# Mutational analysis of a minibinder against a Curtobacterium protein

The target is a colicin D immunity protein domain-containing protein from an unclassified Curtobacterium.

Target sequence: MIDDGTRARGNIAHAQRLILLLQSGATSFRVFCSEIENSLRELDGYFDAHGSLIDSWEYFETVNALMLESEAFRPDVRTVEQHVNRLRENLMRLSETSSGE

Starting minibinder sequence: MSRLEEERERREIRWEIIGELAEEFFEAIEEYAETHDPEEVKEEVEDDVEATIEEYDLSESEALVVEHRVGAQFEEVAEEMEQ

All structures and binding outcomes here are computed predictions, and experiments might show otherwise.

## Round 1: Arg3His + Leu4Asn + Arg11Leu + Glu60Lys

In the binder's first helix, Arg3 and Leu4 make backbone hydrogen bonds to target Asp44, Leu4 also lies against Arg41, Phe47 and Trp57, and Arg11 engages Glu58, Glu61 and Thr62. Binder Glu60, in the third helix, hydrogen-bonds to target His83.

Replacing all four is computed to be unfavorable, so the starting design remains the baseline. The variant cannot be placed reliably on the target. Losing both hydrophobic and polar contacts may be responsible, but no single mutation can be blamed.

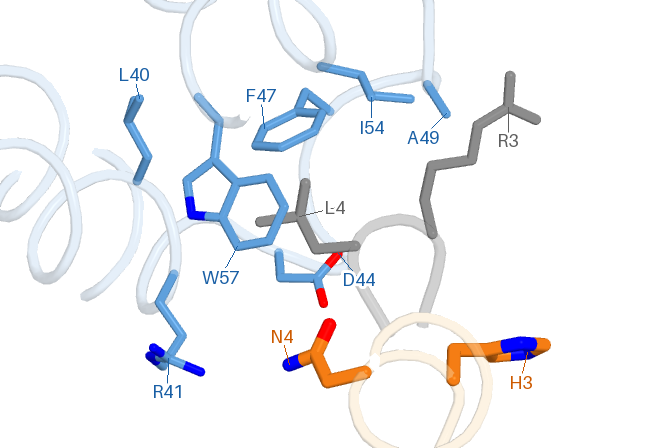
Leu4Asn + Arg3His overlaid on the earlier pose, with old side chains gray, new ones orange and target residues, including Asp44, Phe47 and Trp57, blue. In every panel, a dashed line is a polar contact in that particular model; the text goes by what most predictions agree on, which may be fewer bonds.

## Round 2: Leu4Ile

Binder Leu4, which rests against target Arg41, Asp44, Phe47 and Trp57, becomes its branched isomer isoleucine. Predicted binding is essentially unchanged, and the mutation is not kept. Ile4 retains these neighbors except Phe47, while binder Glu60 loses its hydrogen bond to target His83. The similar hydrophobic side chains appear roughly interchangeable here.

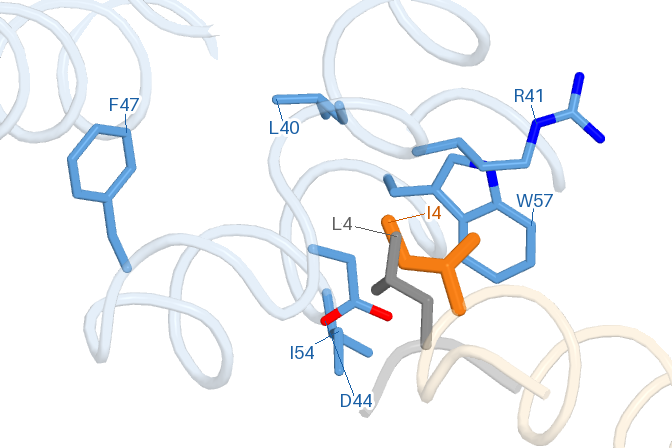
Leu4Ile among target Arg41, Asp44, Phe47 and Trp57.

## Round 3: Ser59Asn

Ser59, in the loop before the binder's third helix, hydrogen-bonds to target Glu58. With asparagine there, the design ranks about the same and the baseline stands. Asn59 makes the same bond, suggesting that either small polar side chain serves.

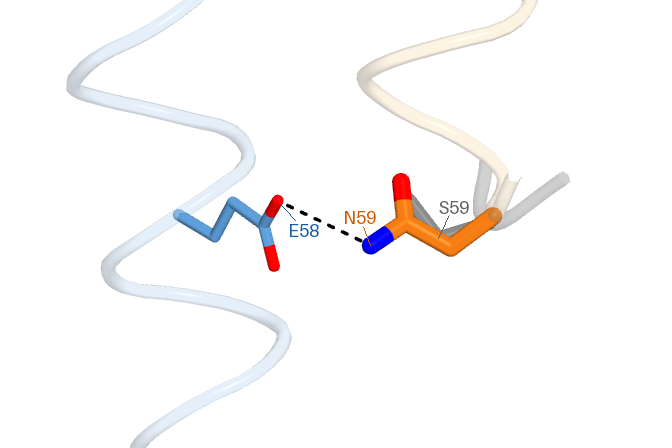
Ser59Asn beside target Glu58.

## Round 4: Leu4Phe + Ser59Pro + Leu64Lys

These mutations alter binder Leu4 beside target Phe47 and Trp57, Ser59 at target Glu58, and third-helix Leu64 against target Leu66 and Phe73. Together they are predicted to diminish binding and are discarded.

No dependable pose emerges. Phenylalanine may crowd its site, proline cannot donate serine's hydrogen bond, and lysine brings charge to a hydrophobic patch, but these possible costs cannot be separated.

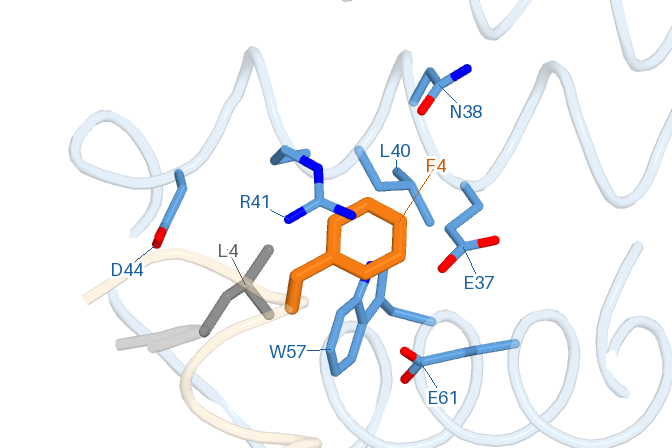
Leu4Phe overlaid on the earlier pose, near target Leu40, Arg41, Asp44 and Trp57.

## Round 5: Arg3Ala + Leu4Ile + Glu7Arg

Along the binder's first helix, Arg3 bonds to target Asp44 through its backbone, Leu4 sits by Phe47 and Trp57, and Glu7 leans on Ile54. The combination ranks better and becomes the baseline.

Arg7 forms salt bridges with target Asp55 and Glu58 while lying along Ile54 and Trp57. Ala3 keeps the backbone bond and meets target Ile54, Ile4 now reaches Glu37 and Leu40, and binder Glu5 pairs with target Arg41. Reversing a charge beside an acidic patch is a plausible source of the gain, although Glu7Arg is not tested alone.

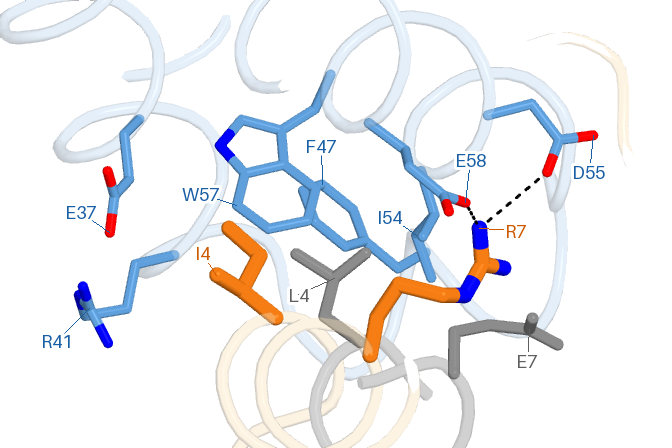
Leu4Ile + Glu7Arg with target Glu37, Ile54, Asp55, Trp57 and Glu58.

## Round 6: Val65Tyr

Val65, in the binder's third helix, touches target Leu66. Tyrosine here is computed to be strongly unfavorable, and valine stays. The variant has no trustworthy placement, so contacts cannot explain the loss, though the large ring may not fit between the helices.

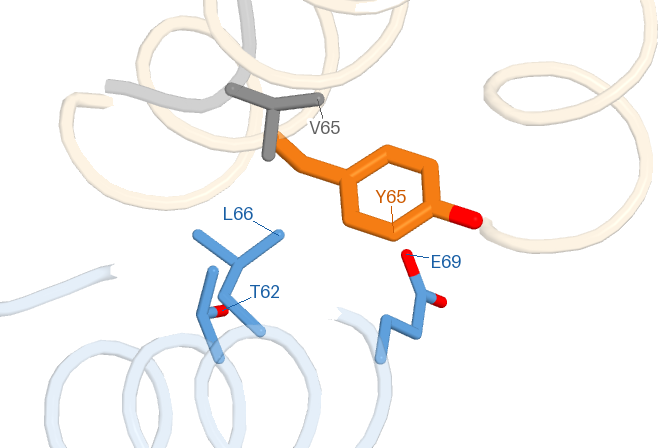
Val65Tyr near target Thr62, Leu66 and Glu69.

## Round 7: Glu5Asp

Binder Glu5 forms a salt bridge from the first helix to target Arg41. Shortening it to aspartate is predicted to boost binding, and the mutation is carried forward. The bridge persists, and binder Arg11 regains close contact with target Glu58. The shorter acid may hold the same charge pair with less flexibility to lose.

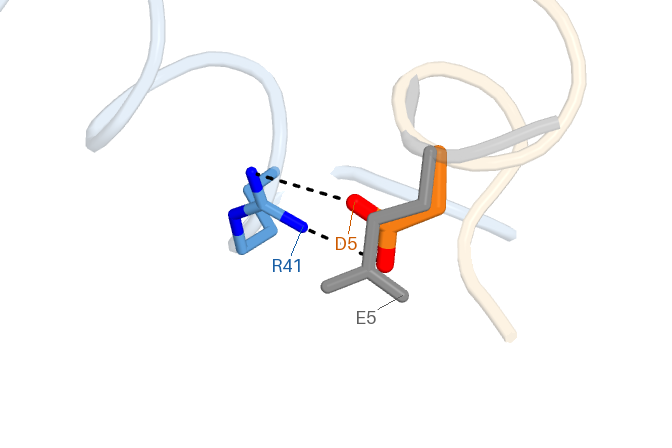
Glu5Asp beside target Arg41.

## Round 8: Trp15Arg

Farther along the binder's first helix, Trp15 covers target Thr62 and Ala65. Predicted binding is improved with arginine, which enters the baseline.

Arg15 has no persistent partner at this stage, but binder Ala3 gains contact with target Phe47, and binder Arg11 forms a salt bridge with Glu58. The benefit may come from a small repositioning or from added positive charge near an acidic surface.

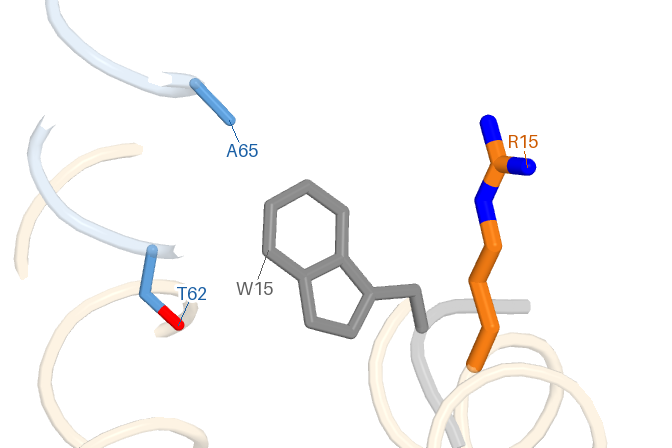
Trp15Arg with target Thr62 and Ala65.

## Round 9: Glu12Ala + Glu54Ala + Ala72Val

Binder Glu12, Glu54 and Ala72 lie in the first, second and third helices, respectively, and none consistently touches the target. The variant ranks worse and is set aside. The new residues also lack stable contacts, while binder Ala3 loses target Phe47. The cause appears indirect, and the contacts do little to identify it.

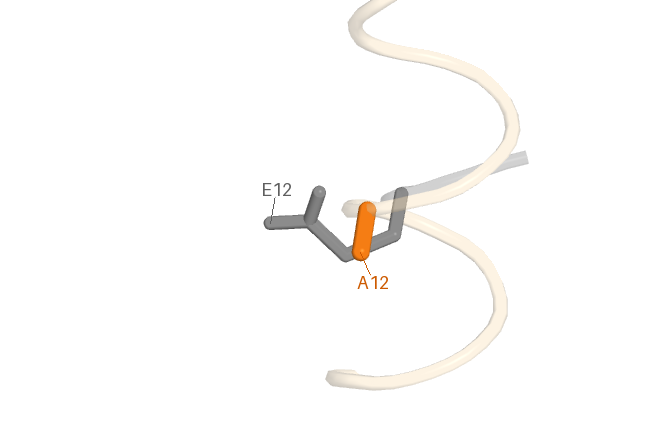
Glu12Ala, with no target residue close enough to draw.

## Round 10: Arg7Ala + Val65Ile + Arg69His

Binder Arg7 bridges to target Asp55 and Glu58 and lies along Ile54 and Trp57. In the third helix, Val65 now only grazes target Thr62 and Leu66, and Arg69 grazes Glu69. Predicted binding is greatly reduced by the combination, leaving the baseline in place.

Ala7 still touches target Ile54 and Glu58 but gives up the salt bridges and Trp57, and binder Arg11 loses its own bridge to Glu58. Ile65 meets target Thr62, while His69 makes only glancing contact. Lost charge pairing is the likeliest explanation, though the other mutations may contribute.

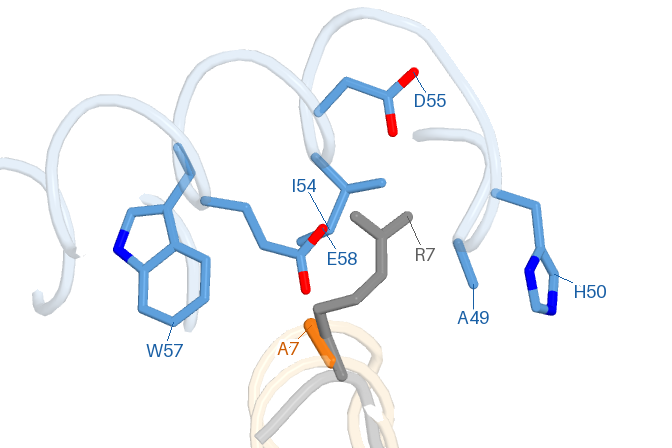
Arg7Ala with target Ile54, Asp55, Trp57 and Glu58.

## Round 11: Ala3Phe + Arg7Phe + Arg8Glu + Leu64Val

Binder Ala3 adjoins target Phe47 and Ala49, Arg7 pairs with Asp55 and Glu58, and Arg8 pairs with Glu37 and Glu61. Binder Leu64 rests on target Tyr59, Leu66 and Phe73. This set ranks far worse and is dropped.

Both phenylalanines contact target Ile54 and Trp57, and Val64 keeps Leu66 and Phe73, but Glu8 merely brushes Arg41. The salt bridges of both arginines vanish, and binder Ile4 leaves target Glu37 and Leu40. Added aromatic contact apparently cannot offset these combined losses.

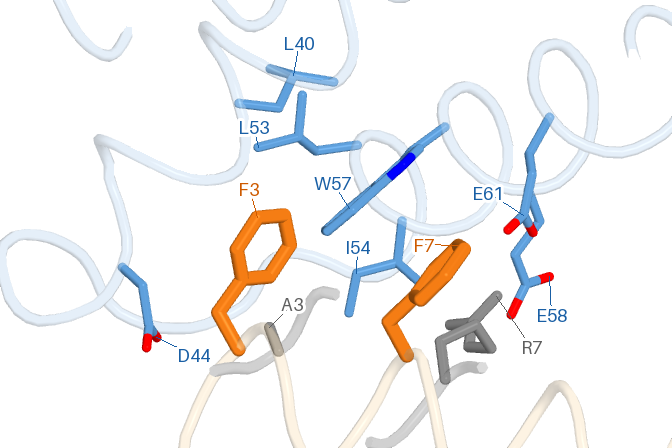
Ala3Phe + Arg7Phe near target Leu40, Ile54, Trp57 and Glu58.

## Round 12: Met1Pro + Ser59Asn + Arg69Trp + Ala72Val

The binder's terminal Met1 lightly touches target Asp44, and Arg69 skims target Glu69. Binder Ser59 and Ala72 have no lasting contacts in this baseline. The combination is computed to be favorable, and all four mutations are adopted.

Trp69 lies against target Leu66 and Ser70, and Asn59 hydrogen-bonds to Glu58, while Pro1 and Val72 make marginal contact. Binder Ser61 gains a hydrogen bond to the backbone of target Tyr59, and His68 gains one to Ser70 while leaving Leu66. Binder Glu62 approaches the like-charged target Glu58. Better seating of the third helix may explain the gain, but tryptophan's share is not isolated.

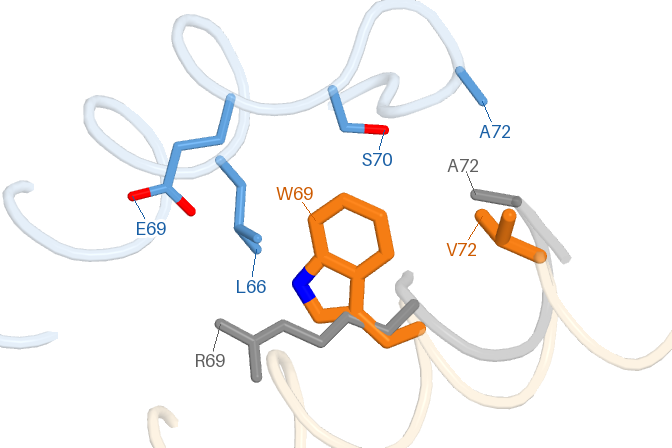
Arg69Trp + Ala72Val with target Leu66, Glu69, Ser70 and Ala72.

## Round 13: Glu46Asp + Asp48Glu + Val66Leu + Gln73His

Glu46 and Asp48 belong to the binder's second helix, and Val66 and Gln73 to its third. None has a regular target partner. The mutations are predicted to boost binding and join the baseline.

The new side chains remain off the interface, yet binder Ala3 trades target Ile54 for Ala49, and Arg7 hydrogen-bonds to that alanine's backbone. A subtle adjustment of the helical bundle is possible, but no direct contact explains the result.

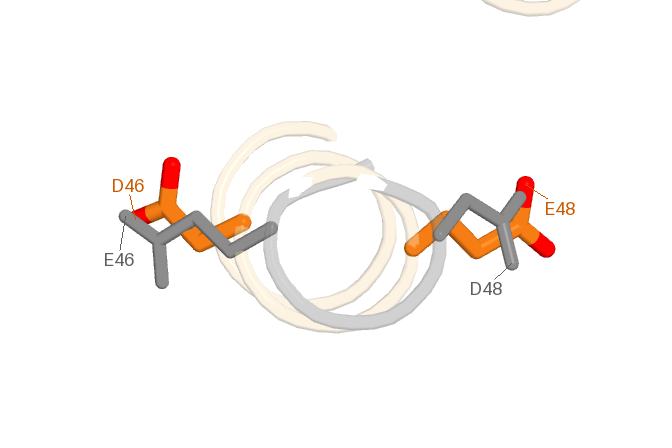
Glu46Asp + Asp48Glu, with no target residue near enough to show.

## Round 14: Glu60Met

Binder Glu60 sits against target Tyr59 and His83 and hydrogen-bonds to the histidine. Methionine is predicted to diminish binding sharply and is not retained.

Met60 keeps both neighbors but loses the hydrogen bond. Binder Ser61 gains a bond to target Thr62, while Ala3 and Arg7 lose contacts around target Phe47 and Ala49. The site therefore seems to need glutamate's polar group as well as its bulk.

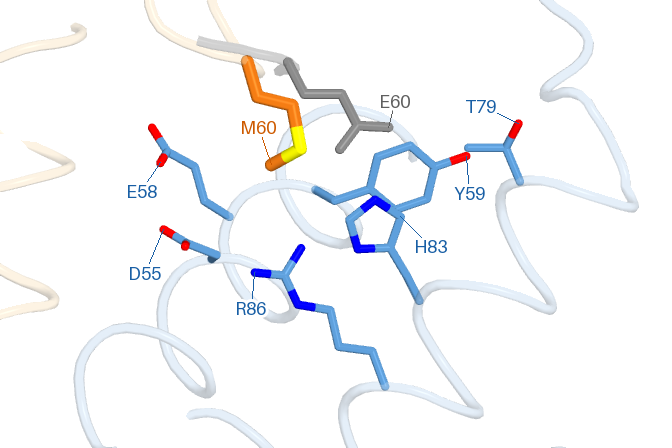
Glu60Met with target Tyr59, His83 and Arg86.

## Round 15: Asp5Tyr

Binder Asp5 holds the salt bridge to target Arg41. With tyrosine in its place the design ranks far worse, so aspartate remains.

Tyr5 only grazes target Asp44. Binder Ser2 switches its hydrogen bond from Arg41 to Asp44, and Ile4 exchanges Glu37 and Leu40 for that same aspartate. An acid at position 5 probably helps position the start of the helix.

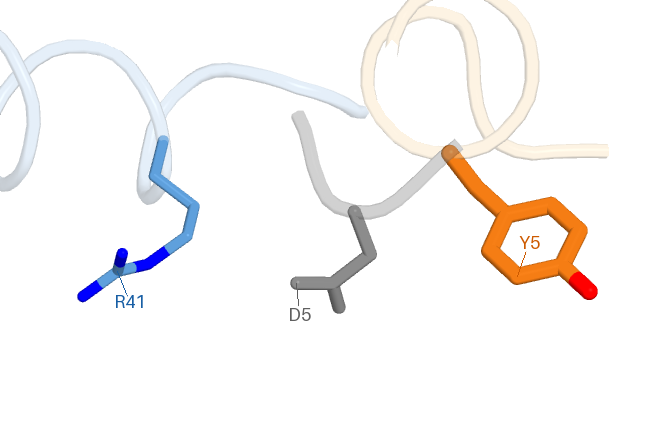
Asp5Tyr beside target Arg41.

## Round 16: Ile4Gln

Binder Ile4 nestles among target Glu37, Leu40, Arg41, Ile54 and Trp57. Predicted binding is reduced with glutamine, and the baseline is kept.

Gln4 contacts only target Asp44. Binder Arg7 gains a salt bridge to that residue, but Ser2 loses its bond to Arg41, and Ala3 its hold on Asp44 and Phe47. A polar amide is probably ill suited to this largely hydrophobic pocket.

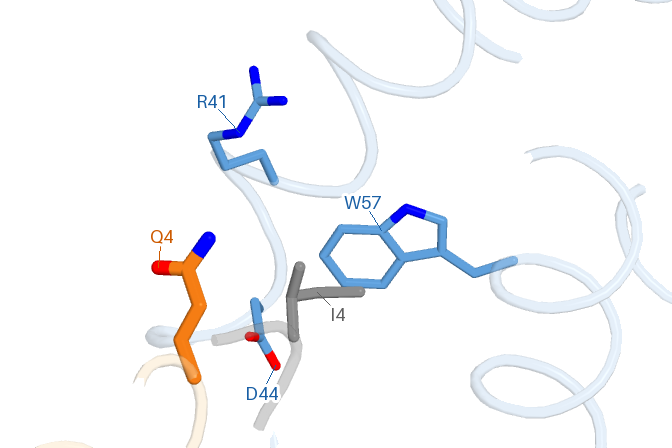
Ile4Gln near target Arg41, Asp44 and Trp57, with the old binder overlaid on the new pose.

## Round 17: Ile4Ser

The same binder isoleucine, beside target Leu40, Ile54 and Trp57, becomes serine. This is computed to be highly unfavorable, and isoleucine stays.

Ser4 hydrogen-bonds to target Asp44, and its neighbors rearrange as they do with glutamine. Being small as well as polar, serine presumably replaces even less of the buried hydrocarbon surface.

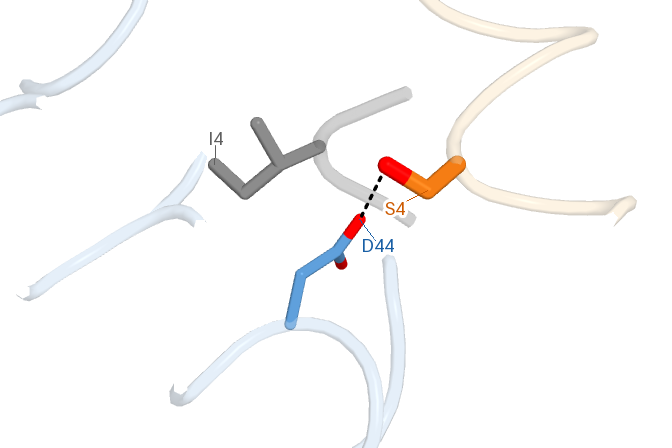
Ile4Ser near target Asp44, with the old binder overlaid on the new pose.

## The resulting design

The best design is the baseline from round 13, which ranks far better than the start and has a confidently predicted interface. It carries Met1Pro + Arg3Ala + Leu4Ile + Glu5Asp + Glu7Arg + Trp15Arg + Glu46Asp + Asp48Glu + Ser59Asn + Val66Leu + Arg69Trp + Ala72Val + Gln73His.

Final sequence: PSAIDERRERREIRREIIGELAEEFFEAIEEYAETHDPEEVKEEVDDEVEATIEEYDLNESEALVLEHWVGVHFEEVAEEMEQ

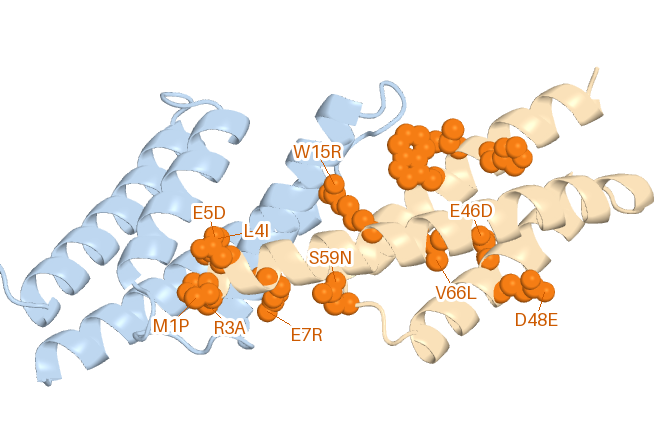
The final complex, with the target pale blue, the binder pale orange and side chains that differ from the start as orange spheres.

## What the predictions favor against this target

On the binder's first helix, the predictions favor a branched hydrophobic residue at position 4, facing target Leu40, Ile54 and Trp57, and an acid at position 5, preferably aspartate, facing Arg41. Arginines then follow the target's acidic surface: Arg7 meets Asp55 and Glu58, Arg8 meets Glu37 and Glu61, Arg11 meets Glu58, and Arg15 reaches Glu69 in the final model.

Around the third helix, they favor glutamate at position 60 for target His83 and accept serine or asparagine at 59 for Glu58. Binder Ser61 bonds to the backbone of target Tyr59, hydrophobic Leu64 covers Tyr59, Leu66 and Phe73, and the rings of His68 and Trp69 adjoin target Ser70. Support for these last four residues, and for Arg7, Arg8 and Arg11, comes from modelled contacts or combined mutations only.

The changes to avoid, by these predictions, are a polar residue at binder position 4, tyrosine at 5 or 65, methionine at 60, and combinations that strip arginines from positions 7, 8 or 11, even when they add hydrophobic contact.